Design review of a nanobody against ribosomal protein L30

The target was 50S ribosomal protein L30 from Candidatus Woesearchaeota, possibly a single domain of it: MAKKQKAQDQQVVGEDSTLKELRQKITDNKVVLGTERVLKALREQAVERVLVARNCPDQIRNDLVHYAALVNIPIITLGLNNEELGVFCKKNFFVSVLATQ

The starting binder was a nanobody (VHH) of 120 residues: QVQLQESGGGLVQPGGSLRLSCTASESIFRIISMGWYRQISGKERELVARIYSSGGLKDYSDSVKGRFTITRDNTKNTVYLQMNSLKRGDTAVYYCNAAVLWPDEIEDIWGQGTQVTVSS

The predicted pose of the binder on its target:
């Protein structure tokens, strides 16, 4: 039963409804981008969920799993890689980690 | 640099169909996604549909979901937008877009735009 949360968090979710909800949050300016900003938002308990790119490094994912578990926040793995998630977020840089609020 | 060649616009009646195509010129830039935005008169340019290079995920605006289909042919440099069940509200200038990587930044490349007019 160890690491049950990590194994579930590695499932890829690229579903239309997840991306639709994310786009609405981006439009509403209710998104935090970047690992350090997400970790800060988790400590402040100001996160609805965490979303990570398909190719998010394991070290970063493991840190997020640890801290998100402390505050009961789900982590979703998107079917987009960091380059594509950057495009989705309307940024000119890569996005590996984000959180909705 | 990358250049986009668009085609397929025109005038149709409500309920009709059009197919847009867009071909990106050969370049050293890596294409991350291709798709269409539109600008309805008096409004900001908005996403219509996009297809991502990795895995081929597709992203549609709510206003066109179920009516428009974006596809990529056997070359990843050409995309098509099949526009069915057109409504007067779909009247707009449609711009092909490609997001490209060069060298460490994502840049948007835009086509010249093609008019789609839905009118009886």
């Amino acid at each position: 039963m160890a690491k049950k949360q990590k194994a579930q968090d590695q499932q890829v979710v690229g579903e239309d409804s997840t991306l639709k909800e994310l786009r609405q949050k981006i439009t509403d300016n209710k998104v935090v981008l970047g690992t350090e900003r997400v970790l800060k938002a988790l400590r402040e308990q100001a996160v609805e969920r965490v979303l990570v790119a398909r190719n998010c490094p394991d070290q970063i994912r493991n840190d997020l799993v640890h801290y998100a578990a402390l505050v009961n926040i789900p982590i979703i793995t998107l079917g987009l890689n960091n380059e594509e998630l950057g495009v989705f977020c309307k940024k000119n840089f890569f996005v590996s980690v984000l959180a909705t609020q | 640099q990358v250049q986009l060649q668009e085609s397929g616009g025109g005038l149709v009646q409500p309920g009709g169909s059009l197919r847009l195509s867009c071909t990106a010129s050969e370049s050293i830039f890596r294409i991350i996604s291709m798709g269409w935005y539109r600008q309805i008169s008096g409004k900001e340019r908005e996403l219509v549909a996009r297809i991502y290079s990795s895995g081929g995920l597709k992203d549609y605006s709510d206003s066109v979901k179920g009516r428009f289909t974006i596809t990529r042919d056997n070359t990843k440099n050409t995309v098509y937008l099949q526009m069915n069940s057109l409504k007067r509200g779909d009247t707009a200038v449609y711009y092909c877009n490609a997001a490209v990587l060069w060298p460490d930044e994502i840049e948007d490349i835009w086509g010249q735009g093609t008019q789609v007019t839905v009118s009886s």

The site on the target combined Leu19, Lys20, Arg23, Glu83, Glu84, Gly86, Val87 and Phe88 in helices with Arg54, Gly79, Leu80, Asn81 and Lys91 through Phe94 in loops. Numbering is sequential along each chain and follows no antibody scheme. All structures and binding effects described here were computed, and none was measured. A script chose the mutations and made each design from the running best. At first this was the starting nanobody, which could not be placed reliably on the target.

The first design changed binder Arg50 to Phe in CDR2, where the arginine had no known partners. The mutation was predicted to weaken affinity for the target. The variant's placement was also uncertain, so no contact explained the loss, and the arginine stayed.

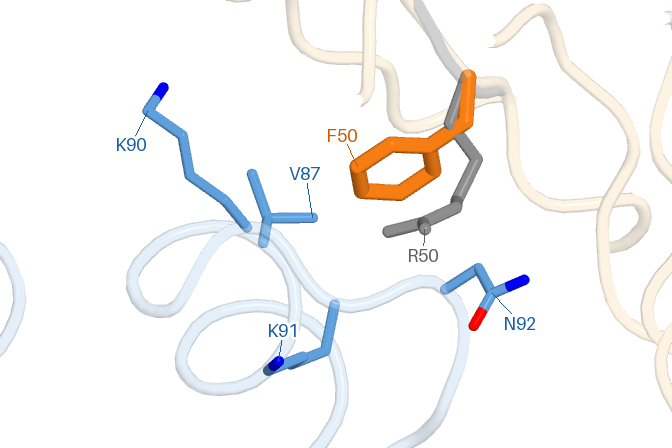
Arg50 to Phe, with the old binder laid onto the new pose, showing the old side chain in gray, the new one in orange, and target Val87, Lys90, Lys91 and Asn92 in blue. Each close-up shows one of several predicted models, with close polar atoms joined by dashes; some don't hold up in repeat predictions, and the text doesn't count them.

The next design changed binder Tyr52 to Arg, also in CDR2 and also without established contacts. When this mutation was introduced, the computed verdict for binding was impairment. No dependable pose emerged to show why a positive charge did worse than the aromatic ring, and the tyrosine was retained.

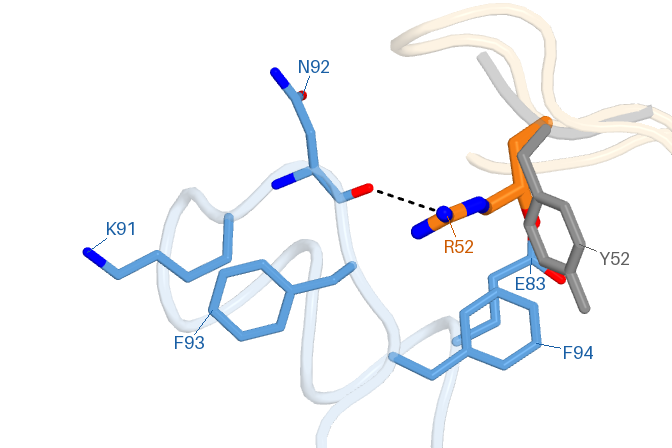
Tyr52 to Arg near target Glu83 and Lys91 through Phe94, with the old binder laid onto the new pose.

Binder Arg30 to His in CDR1 was paired with Ser53 to Gly in CDR2, neither original residue having an assignable partner. This variant was predicted to be an impaired binder. Its position remained unsettled and the effects of the mutations could not be separated, so both were dropped without explanation.

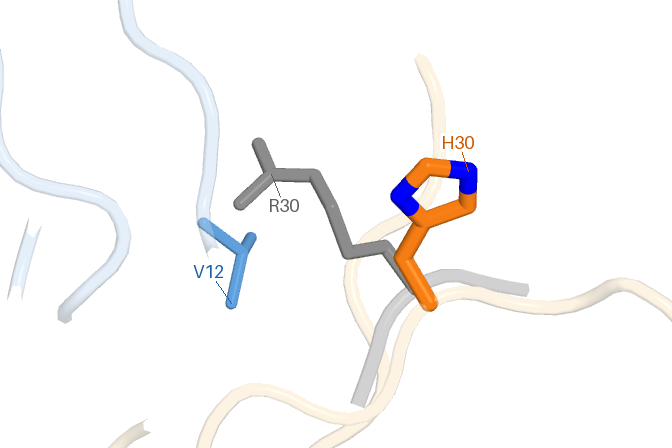
Arg30 to His near target Val12, with the old binder laid onto the new pose.

In CDR3, binder Leu101, whose contacts were likewise unknown, was changed to Glu. Relative to the running best, modelled binding deteriorated. The structure was too uncertain to say whether the added charge or the lost hydrophobic surface mattered, and the leucine stayed.

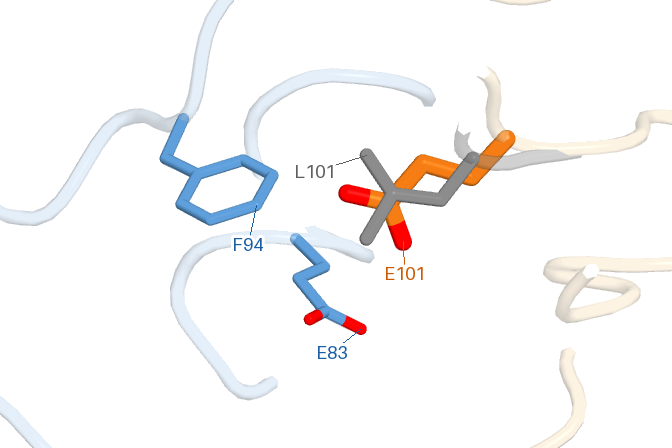
Leu101 to Glu beside target Glu83 and Phe94.

Binder Arg30 to Gln removed a positive charge from CDR1, still with no trustworthy picture of what the arginine touched. Predicted binding went down. The variant offered no reliable contacts to account for this, and the starting nanobody remained the running best.

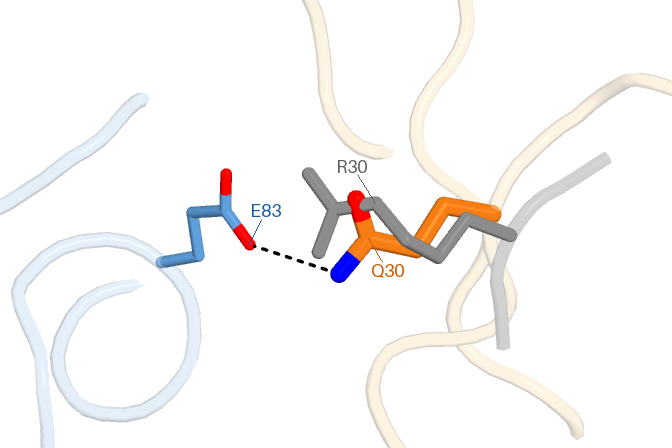
Arg30 to Gln beside target Glu83.

The next design combined binder Gly55 to Ala with Asp59 to Glu, both at CDR2 positions without known partners. Introduced together, they were an improvement for predicted binding. The nanobody now took a well-defined pose. Ala55 rested against target Leu80 and made a backbone hydrogen bond to target Glu84, while Glu59 formed a salt bridge with target Arg23 and lay against target Phe88. Alanine may have steadied the loop while supplying a small hydrophobic contact, and glutamate may have reached farther than aspartate could. Neither was tested alone, and both were carried into the new running best.

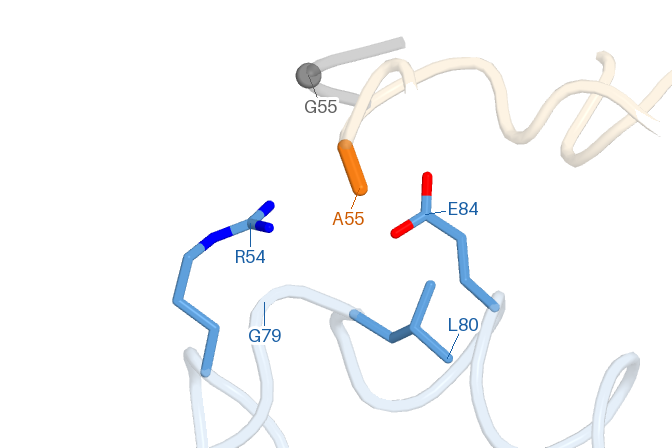
Gly55 to Ala among target Arg54, Gly79, Leu80 and Glu84.

Binder Ala99 to Leu enlarged a CDR3 residue that sat against target Val87. The mutation sharply weakened predicted affinity. The pose was no longer well defined, which suggested that the space beside the valine could hold a methyl group but not a larger, branched side chain. The alanine was kept.

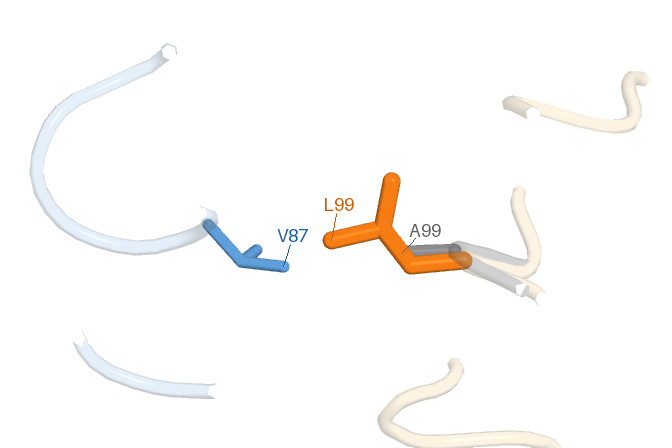
Ala99 to Leu beside target Val87, with the variant laid onto the earlier pose.

Binder Tyr52 to Lys came together with Ser54 to Arg. The tyrosine had nestled among target Leu80, Glu84, Val87 and Phe88, and the serine had made a hydrogen bond to target Arg54 and a backbone hydrogen bond to target Glu84. With both mutations introduced, the computed verdict was severe impairment. The binder could no longer be placed reliably. Losing the ring from a largely hydrophobic patch could have been responsible, as could setting one arginine beside another. Neither mutation was kept.

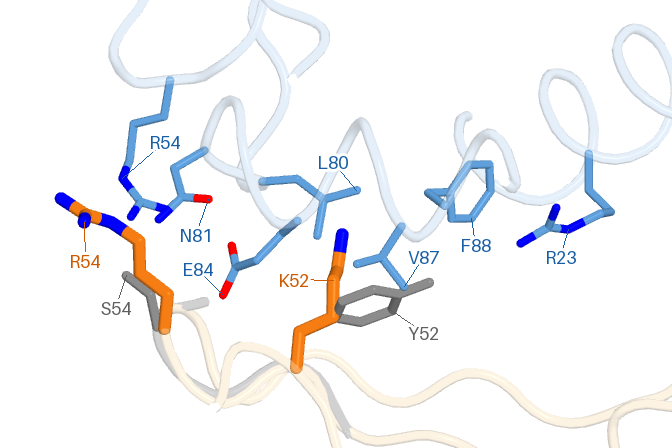
Tyr52 to Lys and Ser54 to Arg, laid onto the earlier pose, near target Arg54, Leu80, Glu84, Val87 and Phe88.

Binder Pro103 to Lys altered a CDR3 residue that had no consistent contact with the target. The variant was predicted to be a much improved binder. The lysine had no lasting partner either. Elsewhere, binder Ser53 gained a backbone hydrogen bond to target Glu84 and binder Asp62 gained a salt bridge with target Lys20, while binder Ser54 lost its bond to target Arg54. Removing the proline may have let the loop settle differently, or the lysine may have offset its acidic neighbours, but direct contacts did not explain the gain. This design became the running best.

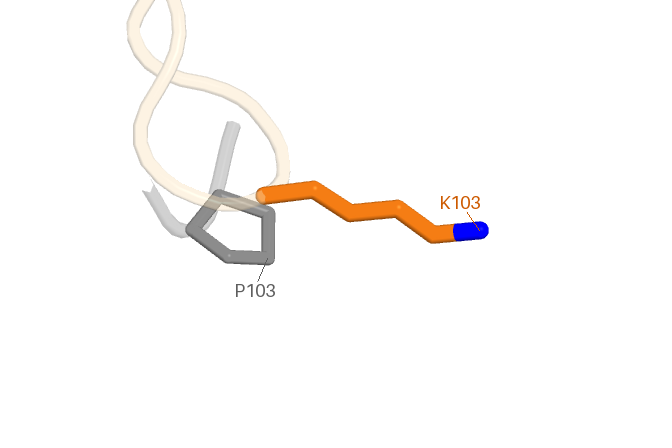
Pro103 to Lys, with no target residue close enough to be drawn.

Binder Leu101 to Pro replaced a side chain that by now lay against target Phe94. Relative to the running best, predicted binding improved. The proline only grazed target Glu83 and Phe94. Binder Ser54 recovered its bond to target Arg54, but binder Glu59, Asp62 and Ala99 lost their respective contacts with target Phe88, Lys20 and Val87. Since the gain came despite lighter contact, proline's restricted backbone may have favored a useful CDR3 shape. The mutation was carried forward.

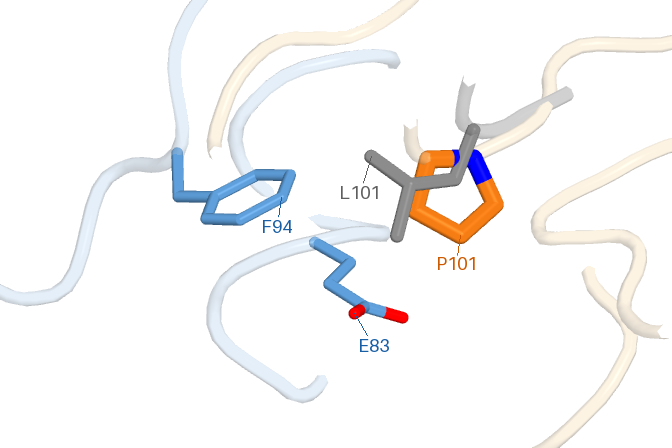
Leu101 to Pro beside target Glu83 and Phe94.

The next design joined binder Arg30 to Ile with Ser54 to Gly. The arginine had formed a salt bridge with target Glu83, and the serine had bonded to target Arg54 and Glu84. With this pair, modelled binding went down. Ile30 found no stable partner and Gly54 kept only the backbone bond to target Glu84, although binder Glu59 and Pro101 gained packing against target Phe88 and Phe94, respectively. Either lost polar interaction could have contributed, and the pair was discarded.

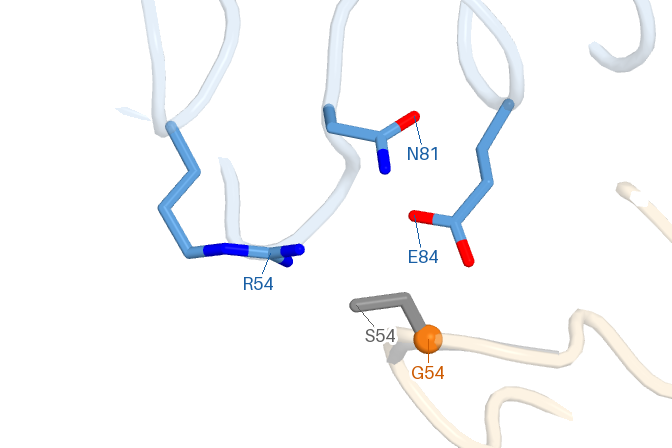
Ser54 to Gly near target Arg54, Asn81 and Glu84.

Binder Ile106 to Glu changed a CDR3 residue that fitted against target Gly86, Val87, Asn92, Phe93 and Phe94 and shared a backbone-to-backbone hydrogen bond with that asparagine. Introduced into this binder, it was a large setback for predicted binding. No dependable pose remained. A carboxylate is costly to remove from water, and this mostly nonpolar surface probably offered little in return. The isoleucine stayed.

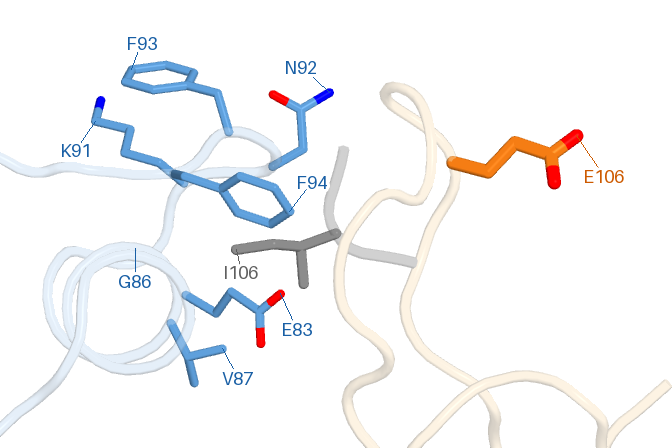
Ile106 to Glu, laid onto the earlier pose, near target Gly86, Val87, Asn92, Phe93 and Phe94.

Binder Glu105 to Asn altered the adjacent residue, which only brushed target Asn92 and Phe94. The mutation left predicted affinity about as it was. The asparagine skimmed the same residues and target Phe93, suggesting that the negative charge had contributed little. The running best did not change.

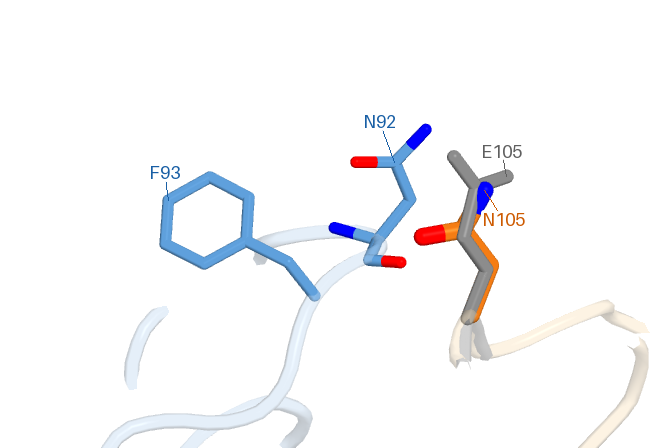
Glu105 to Asn beside target Asn92 and Phe93.

Binder Asp104 to Gly removed a CDR3 side chain at a position in faint contact with target Phe94. When it was introduced, the computed verdict was essentially no change. Glycine kept the same faint contact, so the side chain seemed dispensable, but the mutation was not adopted.

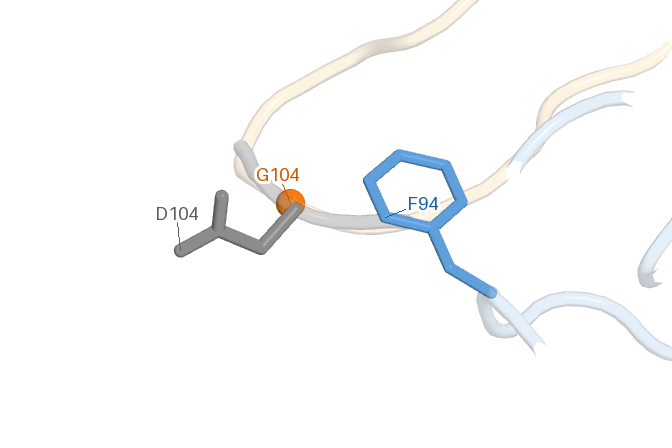
Asp104 to Gly beside target Phe94.

Binder Tyr52 to Arg was then made in the current background, where the ring lay against target Leu80, Glu84, Val87 and Phe88. The variant was predicted to be a severely impaired binder, and its placement became uncertain. Unlike the earlier lysine design, this one isolated position 52. A flexible, charged side chain was probably a poor substitute for a broad ring on this patch, even with a target glutamate nearby. The tyrosine was retained.

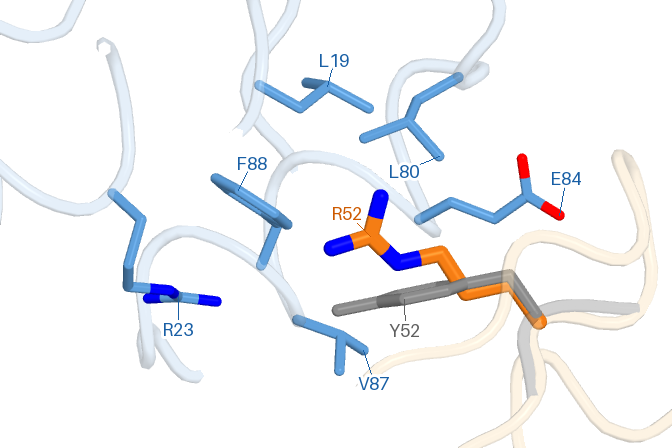
Tyr52 to Arg, laid onto the earlier pose, near target Arg23, Leu80, Glu84, Val87 and Phe88.

Binder Ile32 to Ala in CDR1 was combined with Glu105 to Tyr. The isoleucine had pressed against target Glu83, Glu84 and Val87, whereas the glutamate had only skirted target Asn92 and Phe94. Relative to the running best, predicted binding deteriorated greatly. Ala32 made no lasting contact, and Tyr105 remained as peripheral as the glutamate had been. Among other rearrangements, binder Arg30 lost its salt bridge with target Glu83 and binder Ala55 its packing against target Leu80, while binder Leu57 reached target Glu15. Lost packing at position 32 was a plausible cause, but an effect of the tyrosine could not be excluded. Both mutations were dropped.

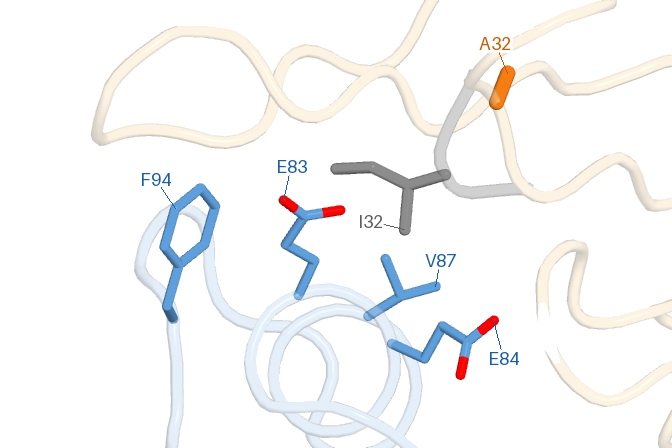
Ile32 to Ala near target Glu83, Glu84, Val87 and Phe94.

Binder Tyr52 to Leu was paired with Ala55 to Gly. The tyrosine had covered target Leu80, Glu84, Val87 and Phe88, and the alanine had touched that leucine and made a backbone bond to that glutamate. Computed binding went down steeply. The pose shifted, with Leu52 reaching only target Glu84 and Val87 and Gly55 holding no consistent contact. Both positions had thus let go of target Leu80, which may have loosened CDR2, though their shares of the loss were unknown. The running best stood.

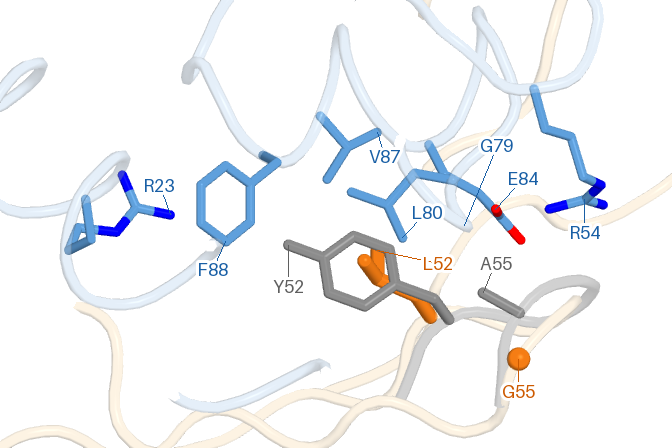
Tyr52 to Leu and Ala55 to Gly near target Gly79, Leu80, Glu84, Val87 and Phe88.

Binder Glu105 to Val put a small hydrophobic residue where the glutamate had lightly met target Asn92 and Phe94. Introduced into this binder, it was a roughly neutral change for predicted binding. Valine made the same marginal contacts, consistent with a position at the rim of the interface. The glutamate was left in place.

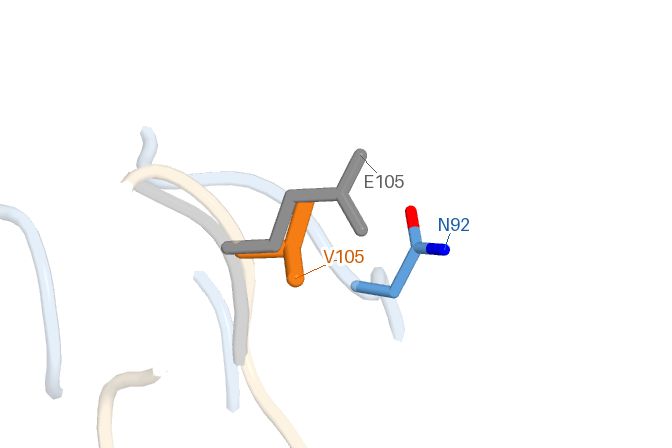
Glu105 to Val beside target Asn92.

Binder Pro101 to Tyr replaced a residue in glancing contact with target Glu83 and Phe94. The mutation weakened predicted affinity for the target. The tyrosine did settle against target Phe94, and other contacts appeared, including the salt bridge between binder Asp62 and target Lys20. Binder Ala55, however, lost both its packing against target Leu80 and its backbone bond to target Glu84. As with leucine, closer packing here seemed to be worth less than proline's effect on the loop, and the proline was kept.

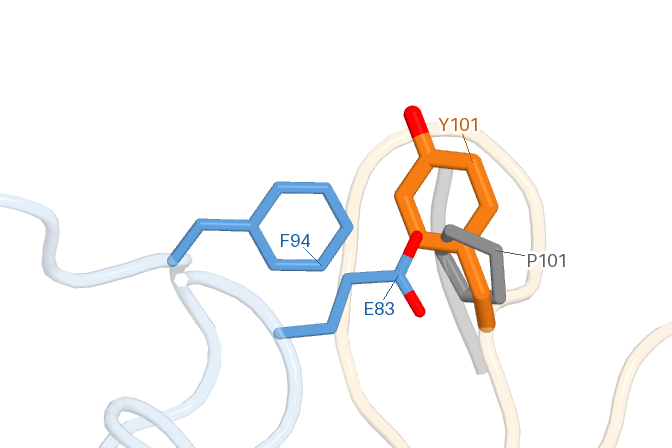
Pro101 to Tyr beside target Glu83 and Phe94.

The best design overall carried Gly55 to Ala, Asp59 to Glu, Leu101 to Pro and Pro103 to Lys. It had a confidently modelled interface and was predicted to bind far better than the starting nanobody.

Its sequence was: QVQLQESGGGLVQPGGSLRLSCTASESIFRIISMGWYRQISGKERELVARIYSSAGLKEYSDSVKGRFTITRDNTKNTVYLQMNSLKRGDTAVYYCNAAVPWKDEIEDIWGQGTQVTVSS

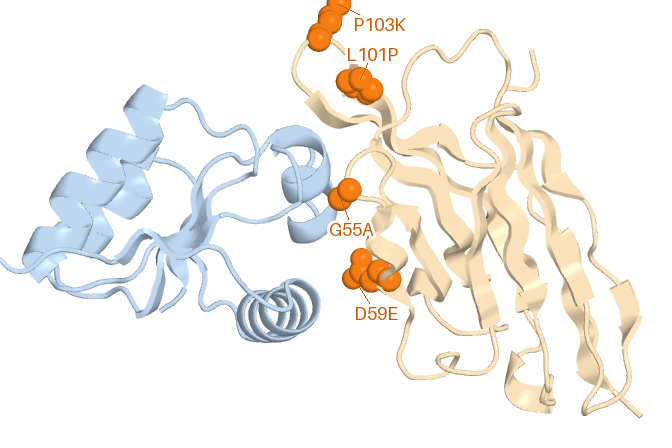
The whole final complex, with the target in pale blue, the binder in pale orange, and the side chains that differ from the start as orange spheres.

Against this target, the predictions favored an aromatic residue at binder position 52, lying over target Leu80, Val87 and Phe88, and a hydrophobic one at binder position 106, against target Val87, Phe93 and Phe94. Around these, they favored a branched hydrophobic residue at binder position 32, a small hydrogen-bonding one at 54 and alanine at 55, with binder Arg30 and Glu59 pairing with target Glu83 and Arg23. Evidence for those supporting roles came mostly from paired mutations. Binder residues 53 to 55 made backbone hydrogen bonds to target Glu84, and binder Leu57, which was never varied, covered target Leu19 and Leu80.

In the binder's CDR3, the predictions preferred a small residue at 99, proline at 101 and lysine over proline at 103, while single mutations at 104 and 105 made little difference. They argued against charge at 52 or 106, against bulk at 99, and against enlarging 101 merely to add contact. Binder Arg50 and Lys65 remained close to the like charges of target Arg23 and Lys20, but relieving this was untested in the final pose. Arg50 also lay against target Val87, and replacing it with phenylalanine in the starting nanobody had lowered predicted binding.